Target, an Hpt domain-containing protein from Treponema sp.: MTISDAIQKLMPKPEETLERFSGNQEFLEMFVRKFPEDETIPAVREACQGDDWQKILAAVHTLKGTSGNFGFEALFNACSTVVTAIRAQDYDGARANIPNVLSELDTVCNILAQVE

Starting binder, a 126-residue nanobody: EVQLQASGGGLVQAGGSLRLSCAASGRTSSIYLTAWFRQAPGKEREFVTAILRKDGDTSYTDSVKGRFTISRDNAKNTVYLEMNSLKPEDTAVYYCATSLGSFSGITLQRSSFDYWGQGTQVTVSS

Folding the sequences together gives this model.
């Protein structure tokens, strides 16, 4: 699929995302292509396998920021739920919602892996 | 901490060329990308171009595409802006800026840049 097709699938509000990149479509597309290669992704996967809640918070909060910048709303919302739960010391709630983060992260990465 | 020194500005006739330099010192291995911004009198500071330190990927605002070329020399910790076919509309103070941020904070907005050089004046006469 094209990068435009992937953007349409991943970003419900692509015009708002483009504004955060100063209207520079080439810059947006360049960084969207680089998203699956970012070190945040293995850091989230590794942290979420353990019980170090400060490590999980740091990793998932970083992923929340990235997903927000790109307008990956489903991934952003999943990350927000886990971050909010950890900050409220609701570790059972955080653990229950980590699979949603990993599932939405896989969805983004799988779609972007199909971009030529 | 990073310090940036922008230089190479000057007065030039329309159609002329200039080369700007942005020399970085300090913790330069932490630089993720370097960008040029410019500010014309009475206007907001605006994005011109950026280059990623690691792979050299570049981006340009539409008004300078084909006329400006950004490049880097990582061994000298210096980024260059070659400005050709200059127009009076290019008259501005040019600033270089760096982001040390990881991928997660990246945008082209001013708030994404951690360190700023002093400006260098470019004046293009008609």
């Amino acid at each position: 699929m094209t990068i435009s097709d992937a953007i349409q699938k991943l970003m419900p509000k692509p015009e708002e995302t483009l504004e955060r990149f100063s209207g520079n479509q080439e810059f947006l597309e360049m960084f969207v292509r680089k998203f699956p290669e970012d070190e945040t992704i293995p850091a989230v996967r590794e942290a979420c396998q353990g019980d170090d809640w400060q490590k999980i918070l740091a990793a998932v909060h970083t992923l929340k920021g990235t997903s927000g910048n790109f307008g990956f709303e489903a991934l952003f919302n999943a990350c927000s739920t886990v971050v909010t739960a950890i900050r409220a010391q609701d570790y059972d709630g955080a653990r229950a919602n980590i699979p949603n983060v990993l599932s939405e992260l896989d969805t983004v990465c799988n779609i972007l892996a199909q971009v030529e | 901490e990073v310090q940036l020194q922008a230089s190479g500005g000057g007065l030039v006739q329309a159609g002329g060329s200039l080369r700007l330099s942005c020399a970085a010192s300090g913790r330069t291995s932490s630089i993720y990308l370097t960008a040029w911004f410019r500010q014309a009198p009475g206007k907001e500071r605006e994005f011109v171009t950026a280059i990623l330190r690691k792979d050299g990927d570049t981006s340009y605002t539409d008004s300078v595409k084909g006329r400006f070329t950004i490049s880097r020399d990582n061994a000298k910790n210096t980024v260059y802006l070659e400005m050709n076919s200059l127009k009076p509309e290019d008259t501005a103070v040019y600033y270089c800026a760096t982001s040390l941020g990881s991928f997660s904070g990246i945008t082209l907005q001013r708030s994404s840049f951690d360190y700023w050089g002093q400006g260098t004046q470019v004046t293009v006469s008609s």

The site is mostly helical. It includes target F21, F27, M30, F31, F35 and F70, along with polar residues such as R20, N24, E26, K34, D38 and N69. The binder meets it mainly through CDR2 and CDR3. Numbering runs sequentially along each chain rather than following an antibody scheme.

All structures and effects on binding described here are computed, not measured in a laboratory. Each round is compared with the template, the best design up to that point.

## Round 1: A50I+I106V

Binder A50, in CDR2, has no consistent target contact, while I106, in CDR3, rests against target F27 and F31. Swapping in A50I+I106V is predicted to leave an about equally good binder, and the template stays. I50 reaches target F27, V106 keeps both aromatic partners, and binder S59 gains a hydrogen bond to target E26. The replacements may each be neutral here or may offset one another.

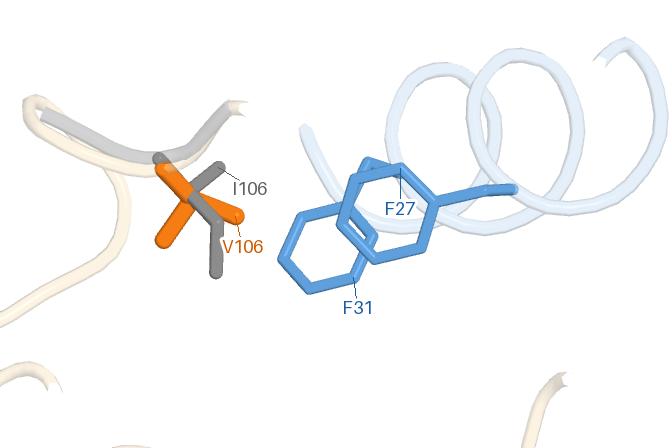
I106V beside target F27 and F31, with the old side chain gray, the new one orange and target residues blue. Here and below, any dashes link polar atoms that lie close in one sampled model; some don't hold up in repeat predictions, and the text doesn't count them.

## Round 2: L52V+S104E

Binder L52, in CDR2, touches target F31. S104, in CDR3, touches target T66 and shares a backbone hydrogen bond with target N69. When L52V+S104E is modeled, the complex is essentially unaffected, so neither replacement is kept. V52 still reaches F31, E104 trades T66 for target T62 while retaining the N69 bond, and binder L33 meets target F27. Largely preserved contacts may explain the tie.

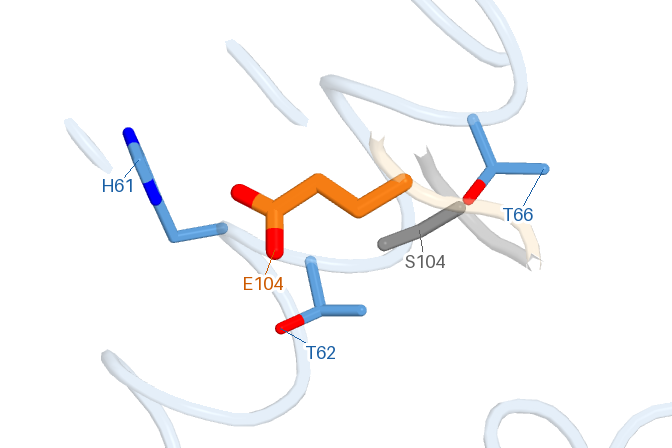
S104E with target H61, T62 and T66.

## Round 3: D57F

Binder D57, in CDR2, lies against target M30 and forms a salt bridge with target K34. With D57F, the predicted hold on the target tightens, and this design becomes the template.

F57 lies across target E26, F27 and M30. Binder F47 now meets target S22 and F27, and binder L52 reaches M30. The salt bridge goes, as do the binder's S104 bond to target N69 and L108 contact with target N24. Burying a ring against methionine and phenylalanine probably outweighs these losses, particularly since exposed salt bridges often contribute little.

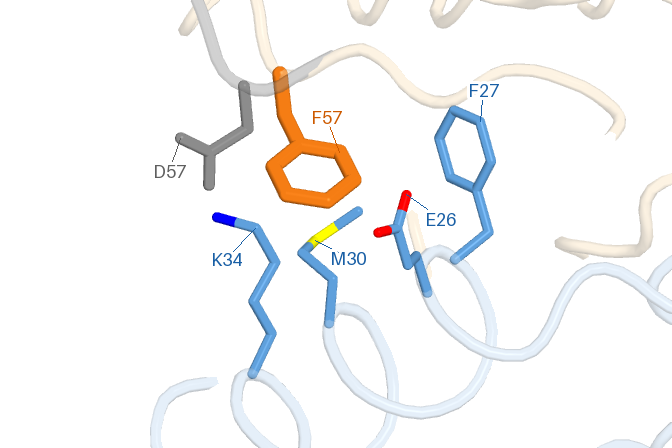
D57F with target E26, F27, M30 and K34.

## Round 4: S59F

Binder S59, in CDR2, hydrogen-bonds to target N24 and E26 and sits against E26 and F27. Swapping in S59F is expected to leave a much weaker binder, and the template stands. No reliable pose emerges, so the new contacts are unknown. Phenylalanine lacks serine's hydroxyl and is probably too bulky for this spot.

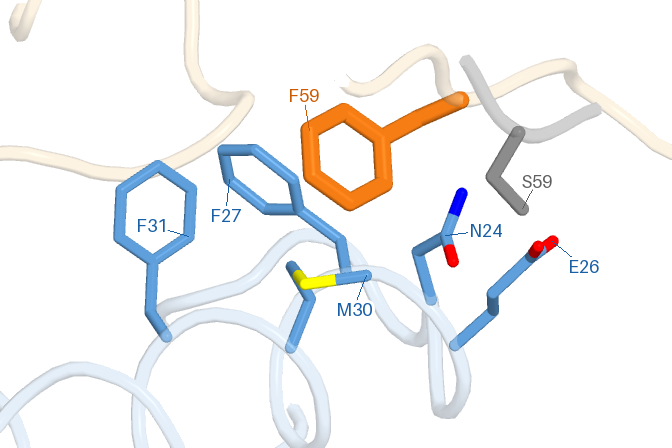
S59F with target N24, E26, F27, M30 and F31.

## Round 5: I106V

In the template, binder I106 contacts target F31. When I106V is modeled alone, the complex is destabilized, and isoleucine stays. V106 still touches F31, so the contacts offer no clear explanation. Valine, one carbon smaller, may fill the space less well, a cost that could have been absent or masked in round 1.

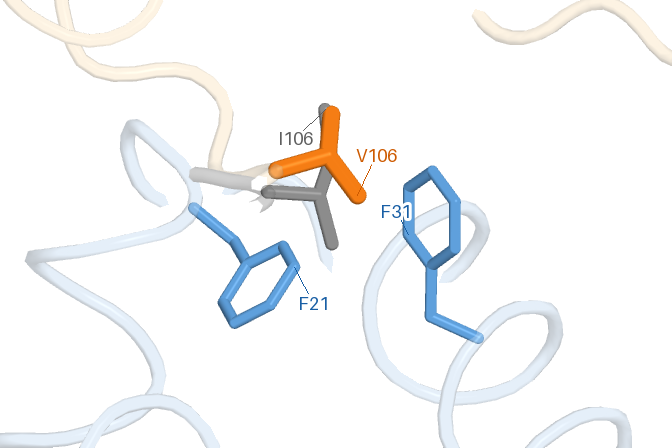
I106V with target F21 and F31.

## Round 6: T58M+F103G

Binder T58, in CDR2, only grazes target F27. F103, in CDR3, lies among target F31, K34, F35, D38, T66 and F70. With T58M+F103G, the computed hold tightens, and both replacements enter the template.

M58 also just grazes F27, G103 has no lasting contact, and binder S104 gains a hydrogen bond to target D38. These contacts do not readily account for a gain after so much nonpolar contact is lost. Glycine may let the loop relax, but neither replacement is tried alone, so neither can take the credit.

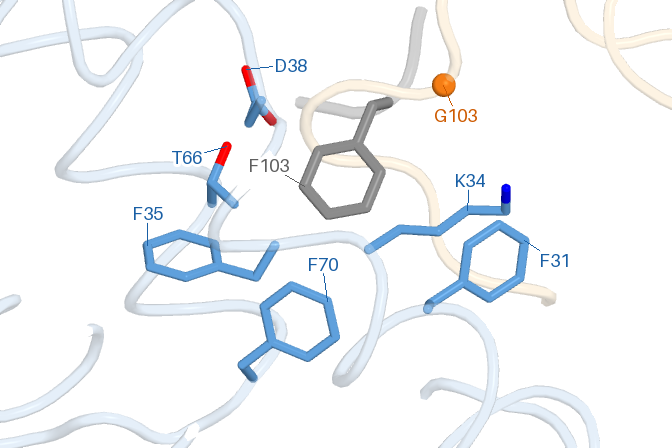
F103G with target F31, K34, F35, D38, T66 and F70.

## Round 7: S104E

Binder S104 now hydrogen-bonds to target D38 and T40. Swapping in S104E is predicted to leave a weaker binder, and the template is retained. E104 instead touches and hydrogen-bonds to target T62, and binder L33 loses target F27. Glutamate is a poor partner for the acidic D38 and may shift the loop. In round 2, serine had no D38 bond to lose.

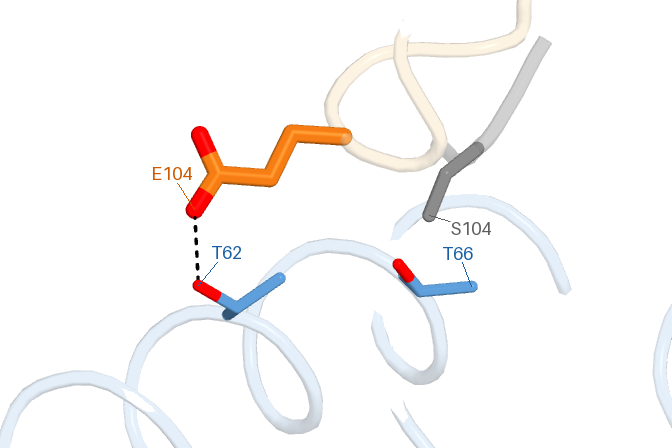
S104E with target T62 and T66, the old binder laid onto the new pose.

## Round 8: G103L

Binder G103 has no side chain and no persistent target contact. When G103L is modeled, the complex is stabilized, and this design becomes the template.

L103 settles among target F31, K34, F35, D38 and F70, much where phenylalanine once sat. CDR3 gives up hydrogen bonds from S104 to target D38, from the G105 backbone to target N69, and between the backbones of Q109 and target R20. Filling the aromatic pocket seems to be worth more than these bonds. Leucine may fit more easily than a rigid ring, though the two are never compared directly.

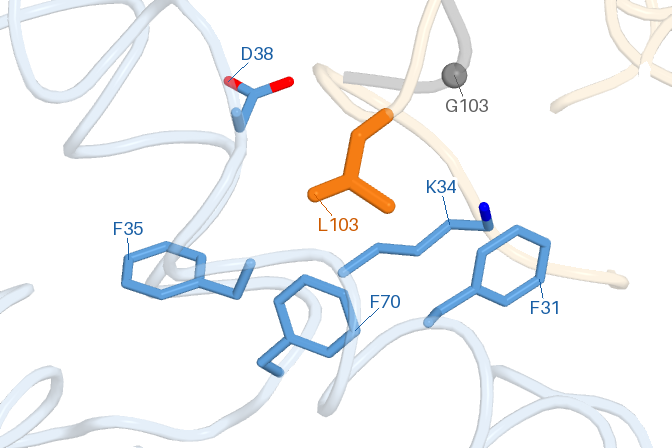
G103L with target F31, K34, F35, D38 and F70.

## Round 9: F57D

Binder F57 covers target E26, F27 and M30. With F57D, the predicted hold loosens sharply, and phenylalanine stays.

D57 touches M30 and restores the salt bridge to target K34. Binder K65 pairs with target E26, L52 moves from M30 to K34, and L108 regains target N24, but binder F47 loses target S22 and F27. As in round 3, nonpolar burial appears to count for more here than charge pairing.

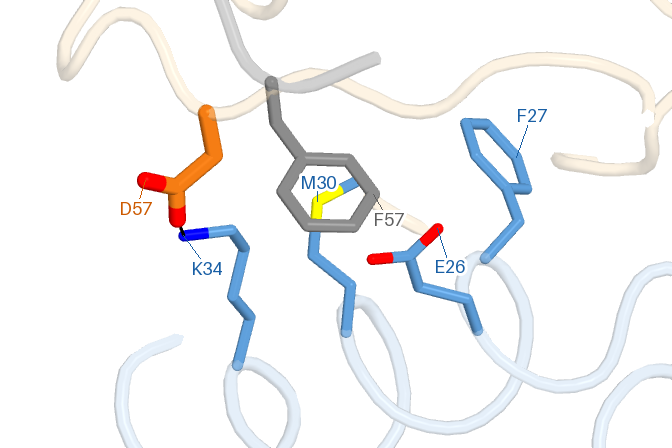
F57D with target E26, F27, M30 and K34.

## Round 10: S59F

Binder S59 still hydrogen-bonds to target N24 and E26 and lies against E26 and F27. Swapping S59F into this template is expected to leave a far weaker binder, so serine remains. The model again finds no dependable pose. The repeat suggests a local need for a small polar residue, whichever of these CDR3 loops is present.

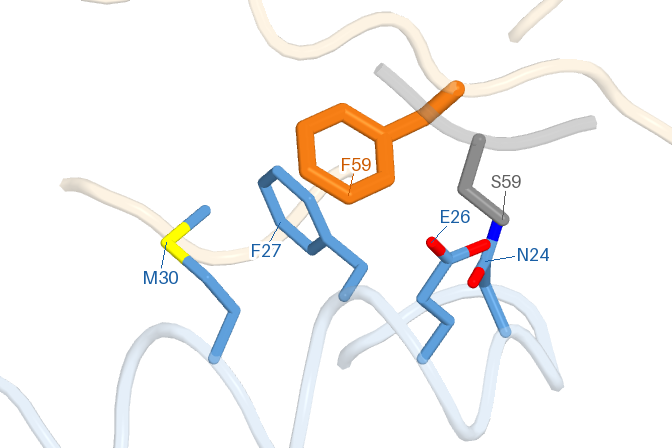
S59F with target N24, E26, F27 and M30.

## Round 11: A50L

Binder A50 now contacts target F27. When A50L is modeled, the complex is strongly destabilized, and the template is unchanged. L50 also touches F27, and binder S104 regains its backbone bond to target N69. However, binder F57 loses F27, F47 loses target S22, and the Y60 backbone loses its hydrogen bond to target N24. The larger side chain probably pushes its neighbors away from the target.

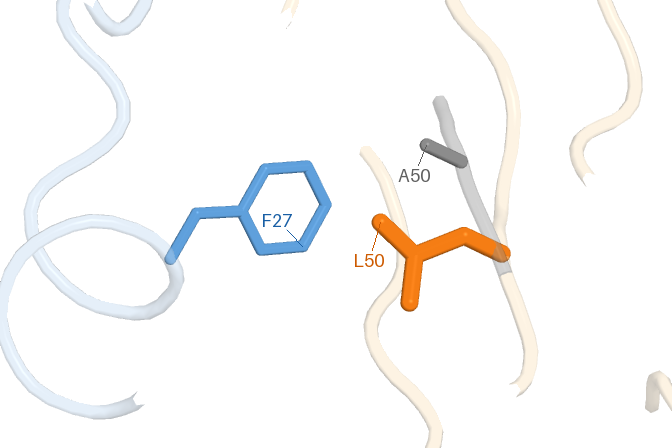
A50L with target F27.

## Round 12: L108F

Binder L108, in CDR3, nestles against target F21 and F27 and makes backbone hydrogen bonds with target R20 and S22. With L108F, the computed hold loosens greatly, and leucine is kept. No trustworthy pose is obtained. A broad, rigid ring may not fit where leucine does, and displacing the backbone would also endanger its hydrogen bonds.

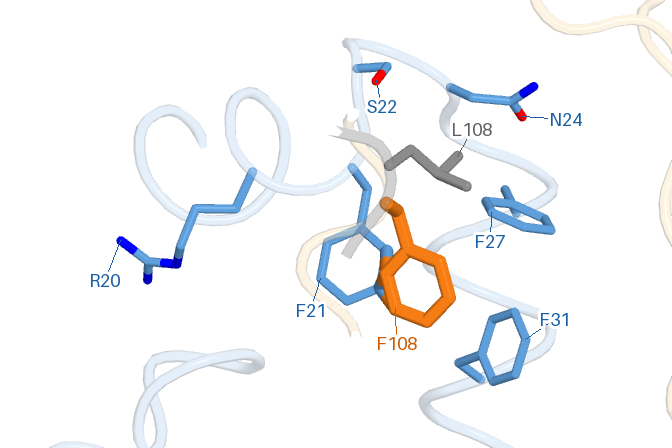
L108F with target R20, F21, S22, N24, F27 and F31.

## Round 13: T107S

Binder T107, in CDR3, touches target R20 and N69. Swapping in T107S is predicted to leave a much weaker binder, so the template stands. S107 keeps R20 but loses N69, while binder I106 picks up target F21. Threonine's methyl group may both fill space and steady the loop, although the modest contact changes hardly explain so large an effect.

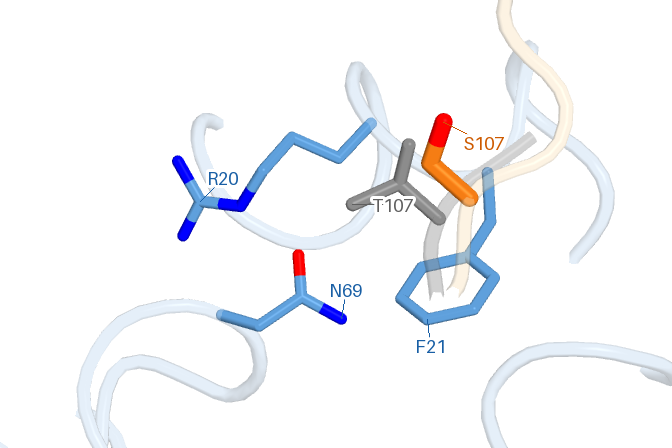
T107S with target R20, F21 and N69.

## Round 14: A50I

Binder A50 rests against target F27. When A50I is modeled, the complex is markedly destabilized, and alanine stays. I50 touches F27, binder I106 also reaches it, and L108 meets target N24. However, binder F47 loses target S22 and F27, and S59 no longer lies against target E26.

Crowding is the likely cause, as with leucine. Round 1 may have tolerated isoleucine because F47 and position 57 were not yet against F27, or because I106V made room.

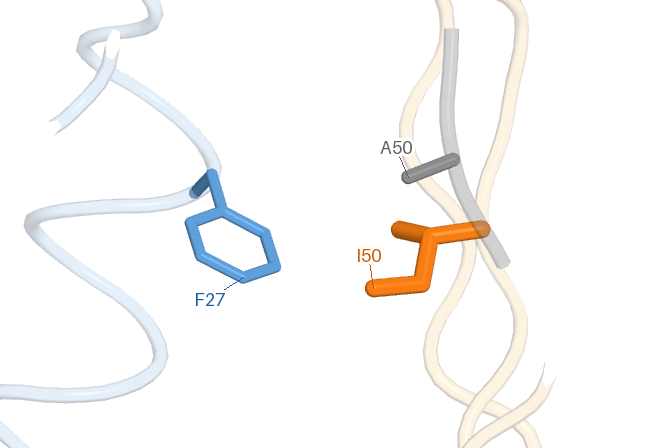
A50I with target F27.

## Round 15: S104E+I106V

Binder S104 only brushes target T62 and T66, while I106 contacts target F31 and shares a backbone hydrogen bond with target N69. With S104E+I106V, the predicted hold loosens substantially, and neither replacement is kept.

E104 lies against T62 and makes a backbone bond with N69, whereas V106 keeps F31 but loses its N69 bond. Binder L108 gains target N24, but L33 loses target F27 and Y60 loses its backbone bond to N24. Each replacement was unfavorable alone on an earlier template, so both may contribute.

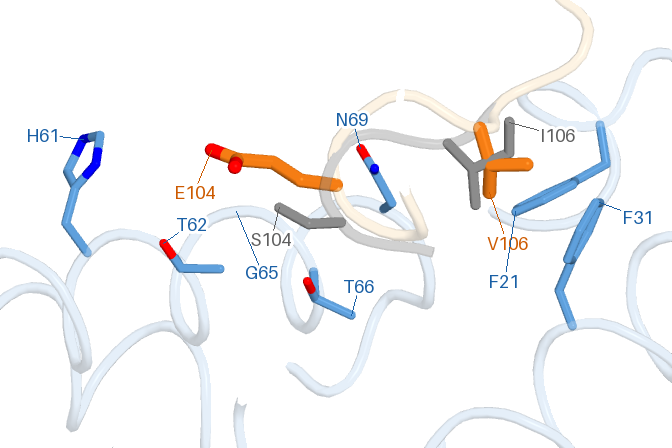
S104E+I106V with target F21, F31, H61, T62, G65, T66 and N69.

## Final design

The best design is the round 8 template, which carries D57F+T58M+F103L relative to the start. It is predicted to bind far better than the starting nanobody, and its interface is modeled with confidence.

Final sequence: EVQLQASGGGLVQAGGSLRLSCAASGRTSSIYLTAWFRQAPGKEREFVTAILRKDGFMSYTDSVKGRFTISRDNAKNTVYLEMNSLKPEDTAVYYCATSLGSLSGITLQRSSFDYWGQGTQVTVSS

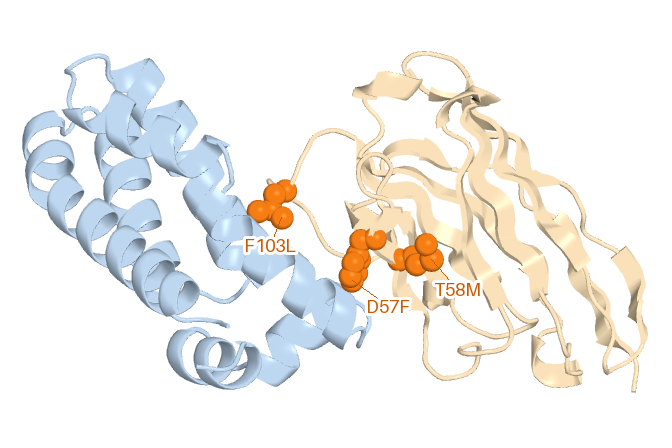
The whole final complex, with the target pale blue, the binder pale orange and the side chains that differ from the start as orange spheres.

## What the target wants

The predictions favor well-fitted nonpolar cover of the target's aromatic surface. Binder position 57 does better with phenylalanine over target F27 and M30 than with aspartate paired to target K34, which binder D55 still engages. Position 103 does better with leucine than glycine in the pocket by target F31, F35 and F70. Binder Y32, L33, F47 and L52 complete the cover, while the contribution of M58 remains unresolved.

Around this core, the predictions favor a small alanine at binder position 50 and serine at 59, which hydrogen-bonds to target N24 and E26. In CDR3 they favor serine at 104, isoleucine at 106, threonine at 107, and leucine at 108 against target F21 and F27. They argue against added bulk at 50, 59 or 108, trimming 106 or 107, and acidic side chains at 57 or 104. Replacements tolerated in pairs on the starting design can become costly once the surrounding interface changes.